Minibinder mutants against a Morganellaceae colicin transporter

The target was a colicin transporter from Morganellaceae, or possibly one domain of it.

Target sequence: MSTNGFTYNDIFDNSNVFFEKNGSSVMVLTSNAAIEVCQEATARNLWILGVDGGYWQNPGFKIDGNTSWSRKTKLFNENKLSENNQLAIENIVSDTADGYTAFLVTISD

Starting binder: ESETQQEIRALIQEQKKEFKDLLGPNEIFLLQLPDEKSGEQFVAQIRVEGDGLEIIITPLEEYIRMLQ

The two are predicted to dock like this:
């Protein structure tokens, strides 16, 4: 597998390999792992472009389109990367409280 | 569509009732499946469409490129 072996038949509970293995949009993450990815993205000066939530239902991932979150245009235009990525974290926390169990996170190059 | 992709589609269609019970109107099920012979990986995107299922099967590497 040319993308470091990522699959939709596994869920990851930490961010350890996300950046090394190009996990953007592909790696299914627990709530804690998704938050870690957003925090590390800020440290790396990378924008969170999108977050999609859903339910891990082994062996697959059921995405709920109602959870879709996207980078805020106003914050991007004002170059407020850290503020944008904090809103992504708050979105993940809120969806977790609503019962969603898994997330995809999309980052900028 | 390859012979393997056709086989995957047929397997998913055999479970049509289960997927229809699993999926709401704004939900998509993502599933990764191997070709048992070659080990090649495929992504199935499954959603309810009308009385049936919409099933899109893509080789994993192609799927990831499409997300770029």
């Amino acid at each position: 597998m040319s993308t470091n072996g990522f699959t939709y038949n596994d869920i990851f509970d930490n961010s350890n390999v996300f950046f090394e293995k190009n996990g953007s949009s592909v790696m299914v993450l627990t709530s804690n792992a998704a938050i870690e990815v957003c925090q590390e993205a800020t440290a790396r000066n990378l924008w969170i472009l999108g977050v999609d939530g859903g339910y891990w239902q082994n062996p697959g991932f059921k995405i709920d389109g109602n959870t879709s979150w996207s980078r805020k245009t106003k914050l991007f235009n004002e170059n407020k990367l850290s503020e944008n990525n904090q809103l992504a974290i708050e979105n993940i926390v809120s969806d977790t409280a609503d019962g969603y169990t898994a997330f995809l996170v999309t980052i900028s190059d | 569509e390859s012979e393997t992709q056709q086989e995957i589609r047929a397997l998913i269609q055999e479970q049509k009732k289960e997927f229809k019970d699993l999926l709401g109107p704004n939900e998509i099920f993502l599933l990764q499946l191997p070709d048992e012979k070659s080990g090649e990986q495929f992504v199935a995107q499954i959603r309810v469409e009308g009385d049936g299922l919409e099933i899109i099967i893509t080789p994993l590497e192609e799927y990831i490129r499409m997300l770029q």

All structures were computed, and each outcome reflects how a structure prediction model scored the mutant's interface, with nothing measured.

The first mutant, Q41E, gave a predicted loss. Neither glutamine nor glutamate kept a steady hold on the target from this site in the binder's second strand, so the contacts left the result unexplained.

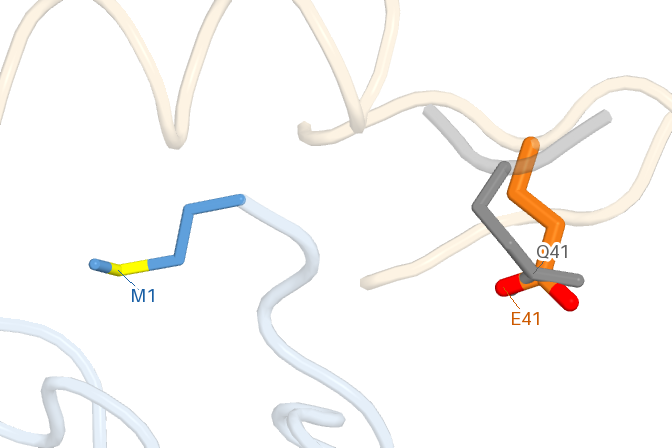
Q41E near target Met1, with the old side chain in gray, the new one in orange and the target in blue. Throughout, dashed lines are the polar contacts of just the one model drawn; only those that persist from model to model count as bonds in the text.

F29T with E61Y ranked far lower. Phe29, in the binder's first strand, had lain against target Gly60, Phe61 and Lys62, while Glu61 in the second helix had no lasting contact. The mutant could not be placed reliably. Losing the broad ring was a plausible cause, though the changes were not separated.

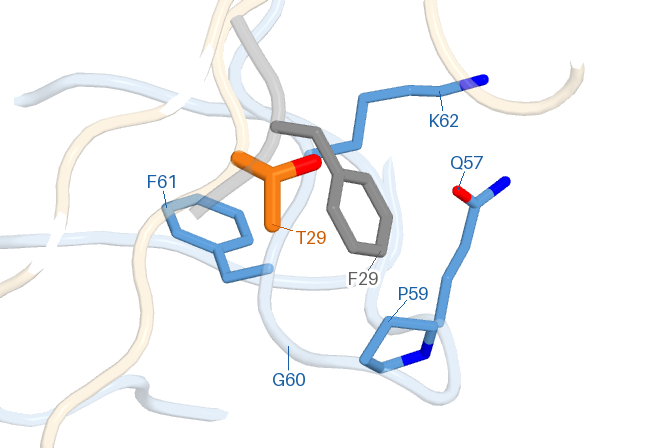
F29T with target Gln57, Pro59, Gly60, Phe61 and Lys62.

Q32S was inferior by the score. Gln32 in the first strand had rested against target Thr7 and Tyr8, whereas serine only grazed those residues and Asn9. It was probably too short to fill the space.

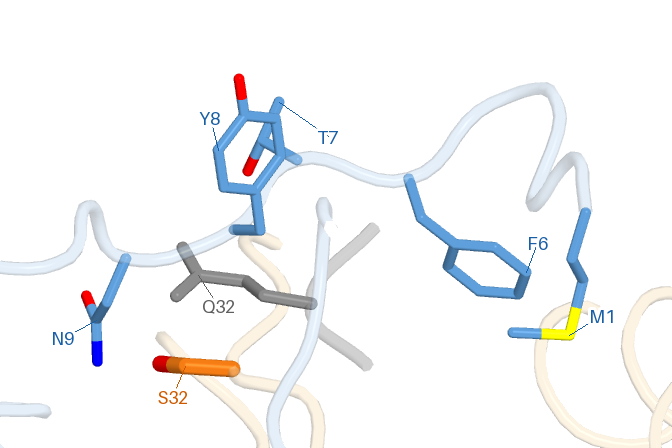
Q32S with target Met1 and Phe6 through Asn9.

E27L brought a large predicted loss. Glu27 in the first strand had formed a salt bridge with target Lys62, despite lying near the like-charged Asp64. Leucine touched both but could not pair with the lysine's charge. The binder moved, its Leu22 stopped leaning on Lys62, and its Asn26 lost packing with target Gly65 and a hydrogen bond to Asn66. The salt bridge seemed to anchor this region.

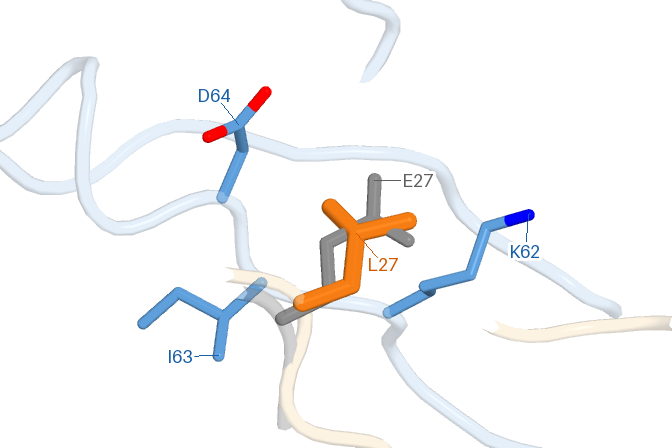
E27L with target Lys62, Ile63 and Asp64.

F29Q with L60K also ranked far lower. A polar amide replaced the ring that covered target Gly60 to Lys62, and a charge replaced Leu60, a second-helix residue then without steady target contact. No dependable binding arrangement emerged, and either change could have been responsible.

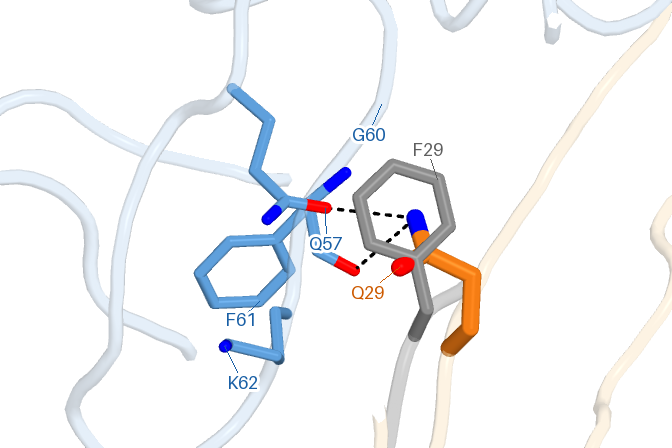
F29Q with target Gln57, Gly60, Phe61 and Lys62.

Combining E27R and I64H led to a large predicted loss. Arginine put a positive charge where Glu27 had paired with target Lys62, and histidine replaced a second-helix isoleucine that had touched target Thr3. The model could not settle on a placement. Repulsion from Lys62 would fit, but I64H may have contributed.

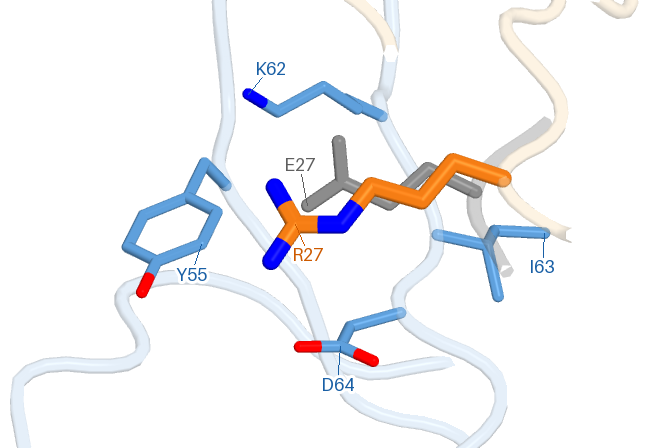
E27R laid onto the earlier design's pose, with target Tyr55, Lys62, Ile63 and Asp64.

E18D left the ranking about level and was not kept. Neither acid engaged the target from this position in the binder's first helix.

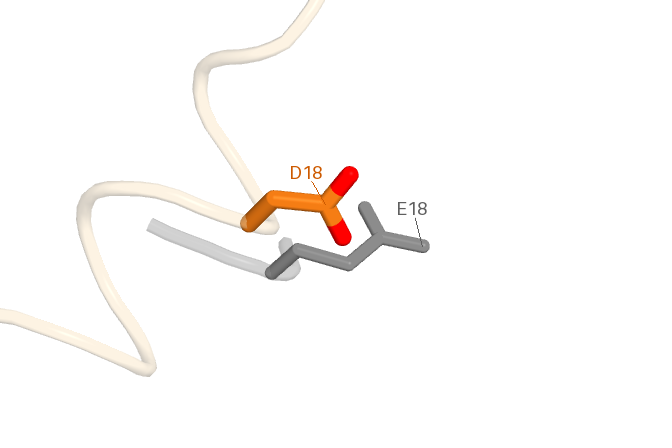
E18D, with no target residue close enough to be drawn.

L67K made little difference by the score and was set aside. Lysine, whose stem is nonpolar, lay against target Ser25 as the second-helix leucine had. The binder moved, with its Leu33 gaining target Phe6 and its Leu30 losing Tyr8.

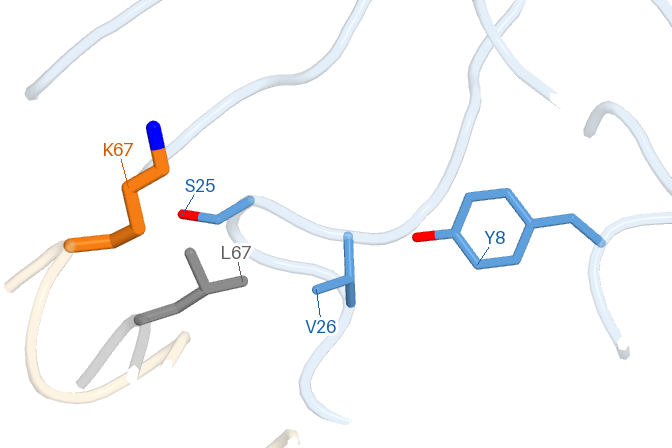
L67K with target Tyr8, Ser25 and Val26.

L30Y ranked lower. Leu30 in the first strand had nestled against target Tyr8 and Ile63 while hydrogen-bonding to Phe61, backbone to backbone. Tyrosine kept that bond and Ile63 but lost Tyr8 as the binder shifted. L67K had lost the same contact at no clear cost, so poor accommodation of the larger ring may have mattered more.

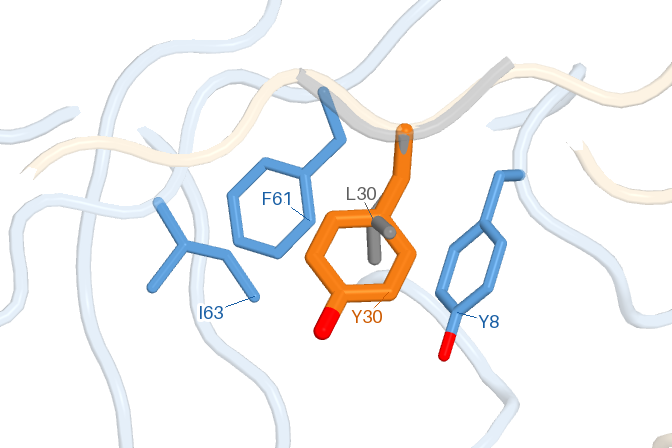
L30Y with target Tyr8, Phe61 and Ile63.

Q32E with E61N produced a predicted loss. Glu32 still touched target Thr7 and traded glutamine's packing against Tyr8 for hydrogen bonds to the Tyr8 backbone and Asn9. Asn61 merely brushed target Met1. The added bonds did not make a better design.

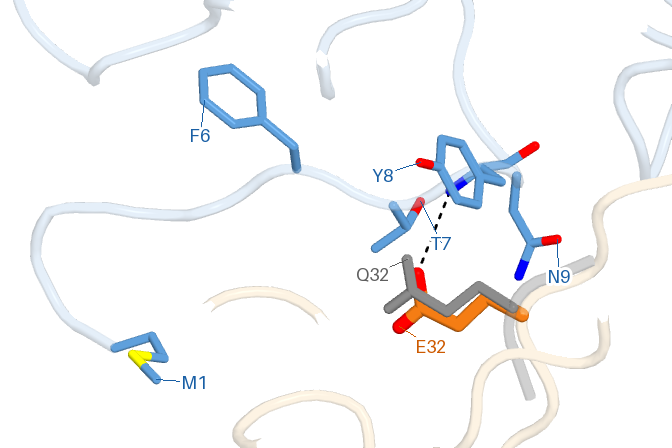
Q32E with target Met1 and Phe6 through Asn9.

Q32E with E61D was likewise inferior by the score. Glu32 retained only target Thr7, and Asp61, like the glutamate before it, found no regular partner. Together with Q32S, these pairs suggested that glutamine best suited the surface around Tyr8, although Q32E was never tried alone.

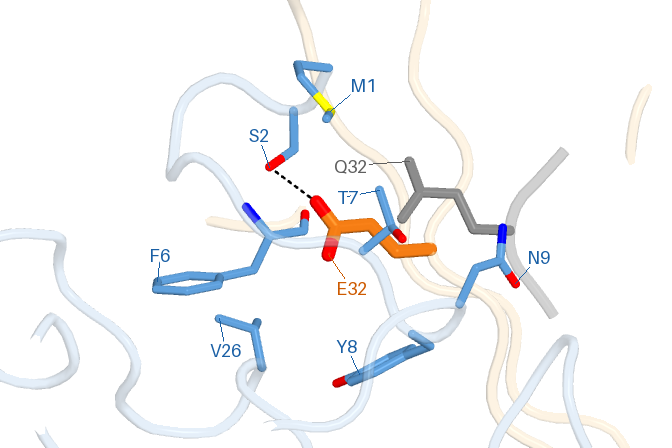
Q32E with target Met1, Ser2, Phe6 through Asn9, and Val26.

I28T with E36D gave a predicted gain and became the working design, replacing the starting binder. Thr28 in the first strand preserved isoleucine's backbone hydrogen bond to target Ile63, and loop residue 36 had no steady contact before or after. Elsewhere, binder Gln32 gained a backbone hydrogen bond to target Asn9. The benefit may have been indirect and could not be assigned to either change.

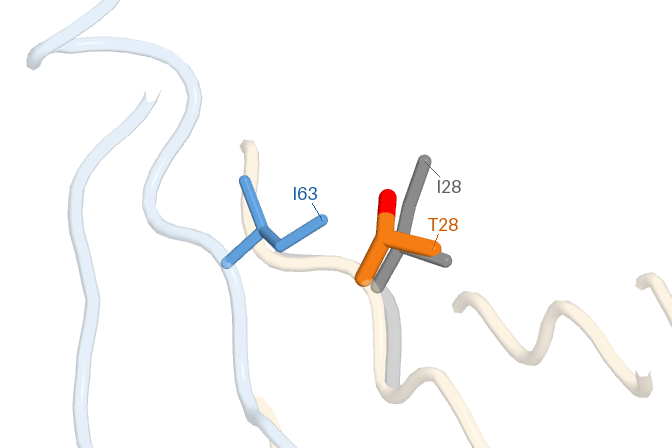
I28T with target Ile63.

On this new background, L23I with L31F ranked far lower. Leu23, in a binder loop, had pressed against target Lys62, which isoleucine hardly reached. Phe31 in the first strand lost leucine's contact with target Pro59, and binder Leu22 stopped nestling against Lys62. Both replacements were hydrophobic, so shape probably mattered at one or both sites.

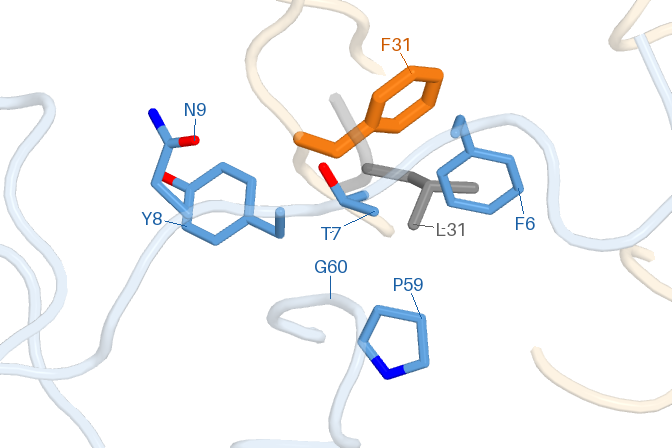
L31F with target Phe6 through Asn9, Pro59 and Gly60.

L60Y caused a large predicted loss. In the working design, Leu60 lay against target Thr3, but tyrosine gave this up for a faint touch on Val26. As with the earlier lysine, the replacement may have fitted poorly where a compact nonpolar side chain had sat.

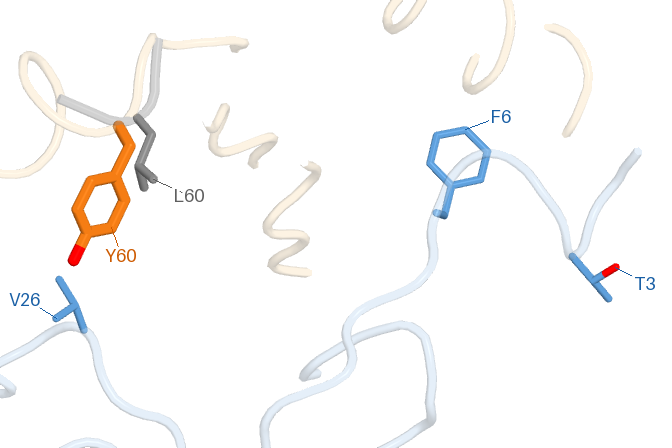
L60Y with target Thr3, Phe6 and Val26.

P34R ranked far higher and became the working design. Pro34 in the first strand had no steady target contact. Arg34 paired with target Thr7 backbone to backbone, hydrogen-bonded to it further and lay against it. Proline lacks a backbone NH, so replacing it probably let the strand pairing extend. The binder repositioned, bringing first-helix Thr4 and Ile8 onto target Phe6, and Leu11 onto Asn4. It gave up packing between its Glu27 and Asp64, its Leu30 and Tyr8, and its Gln32 and Thr7.

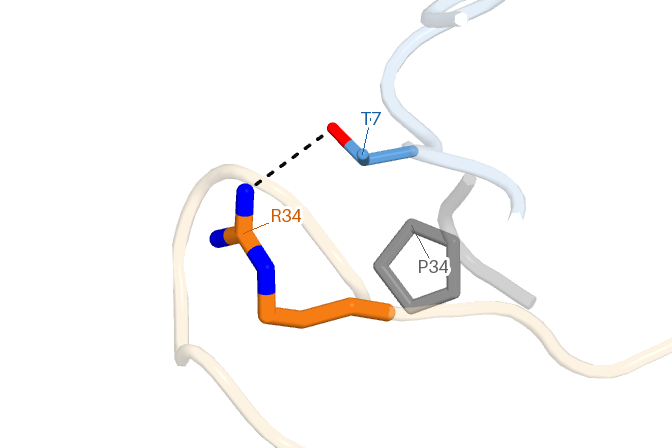
P34R with target Thr7, the old binder laid onto the new pose.

E7R ranked about the same as this working design and was not adopted. Arginine in the first helix lay more fully against target Phe6 than glutamate had, with no evident benefit.

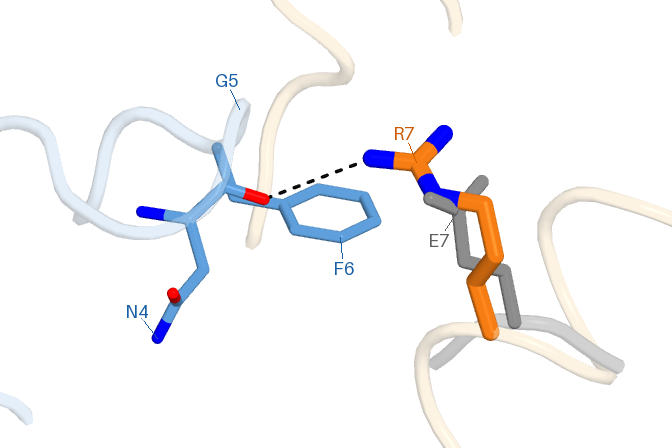
E7R with target Asn4, Gly5 and Phe6.

L67K, tried on the updated design, was again neutral by the score and was dropped. Both side chains met target Ser25, suggesting that this contact tolerated a charged residue.

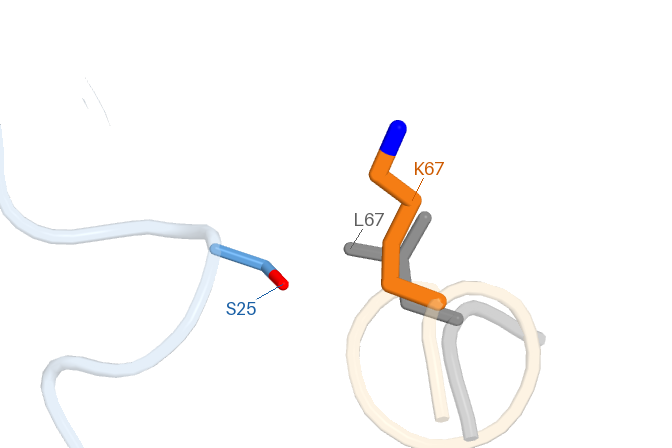
L67K with target Ser25.

L22F with F29M was far inferior by the score. Phe22 in the first helix kept leucine's packing and backbone hydrogen bond with target Lys62 and added Gln57. Met29 still covered target Gly60 to Lys62 but lost the Gln57 contact that Phe29 made in the working design. A flexible chain may have been a poor substitute for the flat ring, though crowding by Phe22 was also possible.

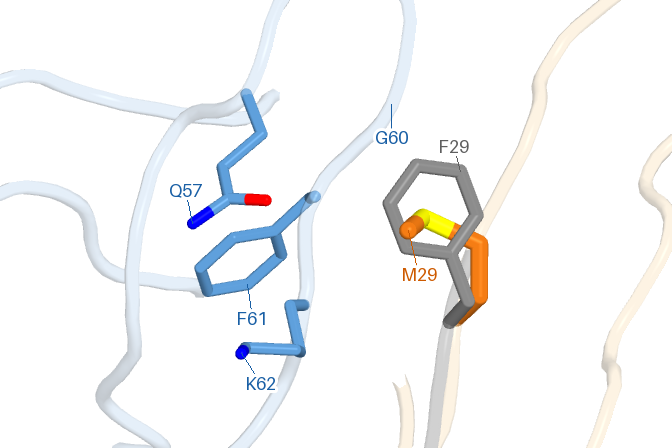
F29M with target Gln57, Gly60, Phe61 and Lys62.

I8V with L33K resulted in a large predicted loss. The shorter Val8 scarcely reached target Phe6, and Lys33 in the first strand exchanged leucine's contacts with Phe6 and Tyr8 for Gly5. Binder Ile12, Gln15 and Phe19 found new contacts, but Thr4 left target Phe6, Leu11 left Asn4, and Gln32 lost its backbone pairing with Asn9. Both changes removed nonpolar cover from Phe6, a likely reason for the drop.

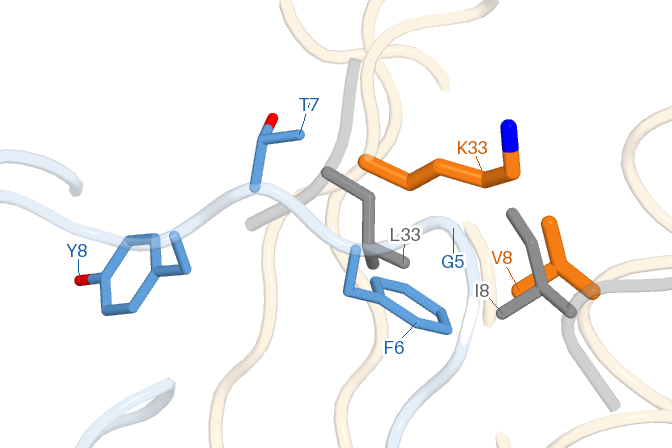
L33K and I8V with target Gly5, Phe6, Thr7 and Tyr8.

The best design overall carried I28T, P34R and E36D. It ranked far higher than the start, and its interface was predicted with confidence.

Final binder: ESETQQEIRALIQEQKKEFKDLLGPNETFLLQLRDDKSGEQFVAQIRVEGDGLEIIITPLEEYIRMLQ

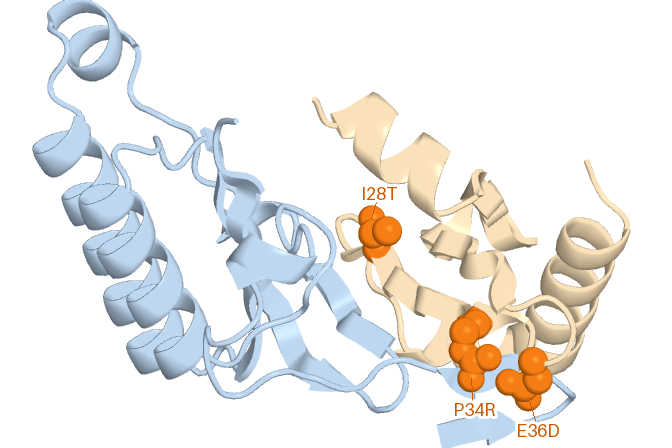
The whole final complex, with the target in pale blue, the binder in pale orange and the side chains that differ from the start as orange spheres.

The predictions favored a binder whose first strand paired with two stretches of the target. Binder Thr28 and Leu30 bonded to the backbones of target Ile63 and Phe61, while Gln32 and Arg34 did so with Asn9 and Thr7. The flanking loops continued the pairing, with binder Asn26 meeting target Gly65 and Asp36, now well engaged, meeting Gly5. Position 34 appeared to need a backbone free to hydrogen-bond, although arginine was the only alternative to proline tried.

Around target Lys62, the preferred binder side chains were an acid at 27, leucines at 22 and 23, and an aromatic ring at 29. Around target Phe6, Tyr8 and Pro59, they were aliphatic residues such as Ile8, Leu31 and Leu33, with glutamine at 32 reaching Asn9. The evidence for positions 8, 22, 23, 29, 31 and 33 came from paired changes and was less certain. Positions 7, 18 and 67 tolerated the changes tried. The predictions argued against removing the negative charge at 27, putting tyrosine at 30 or 60, using serine or glutamate at 32, introducing glutamate at 41, and thinning the nonpolar cover over target Phe6.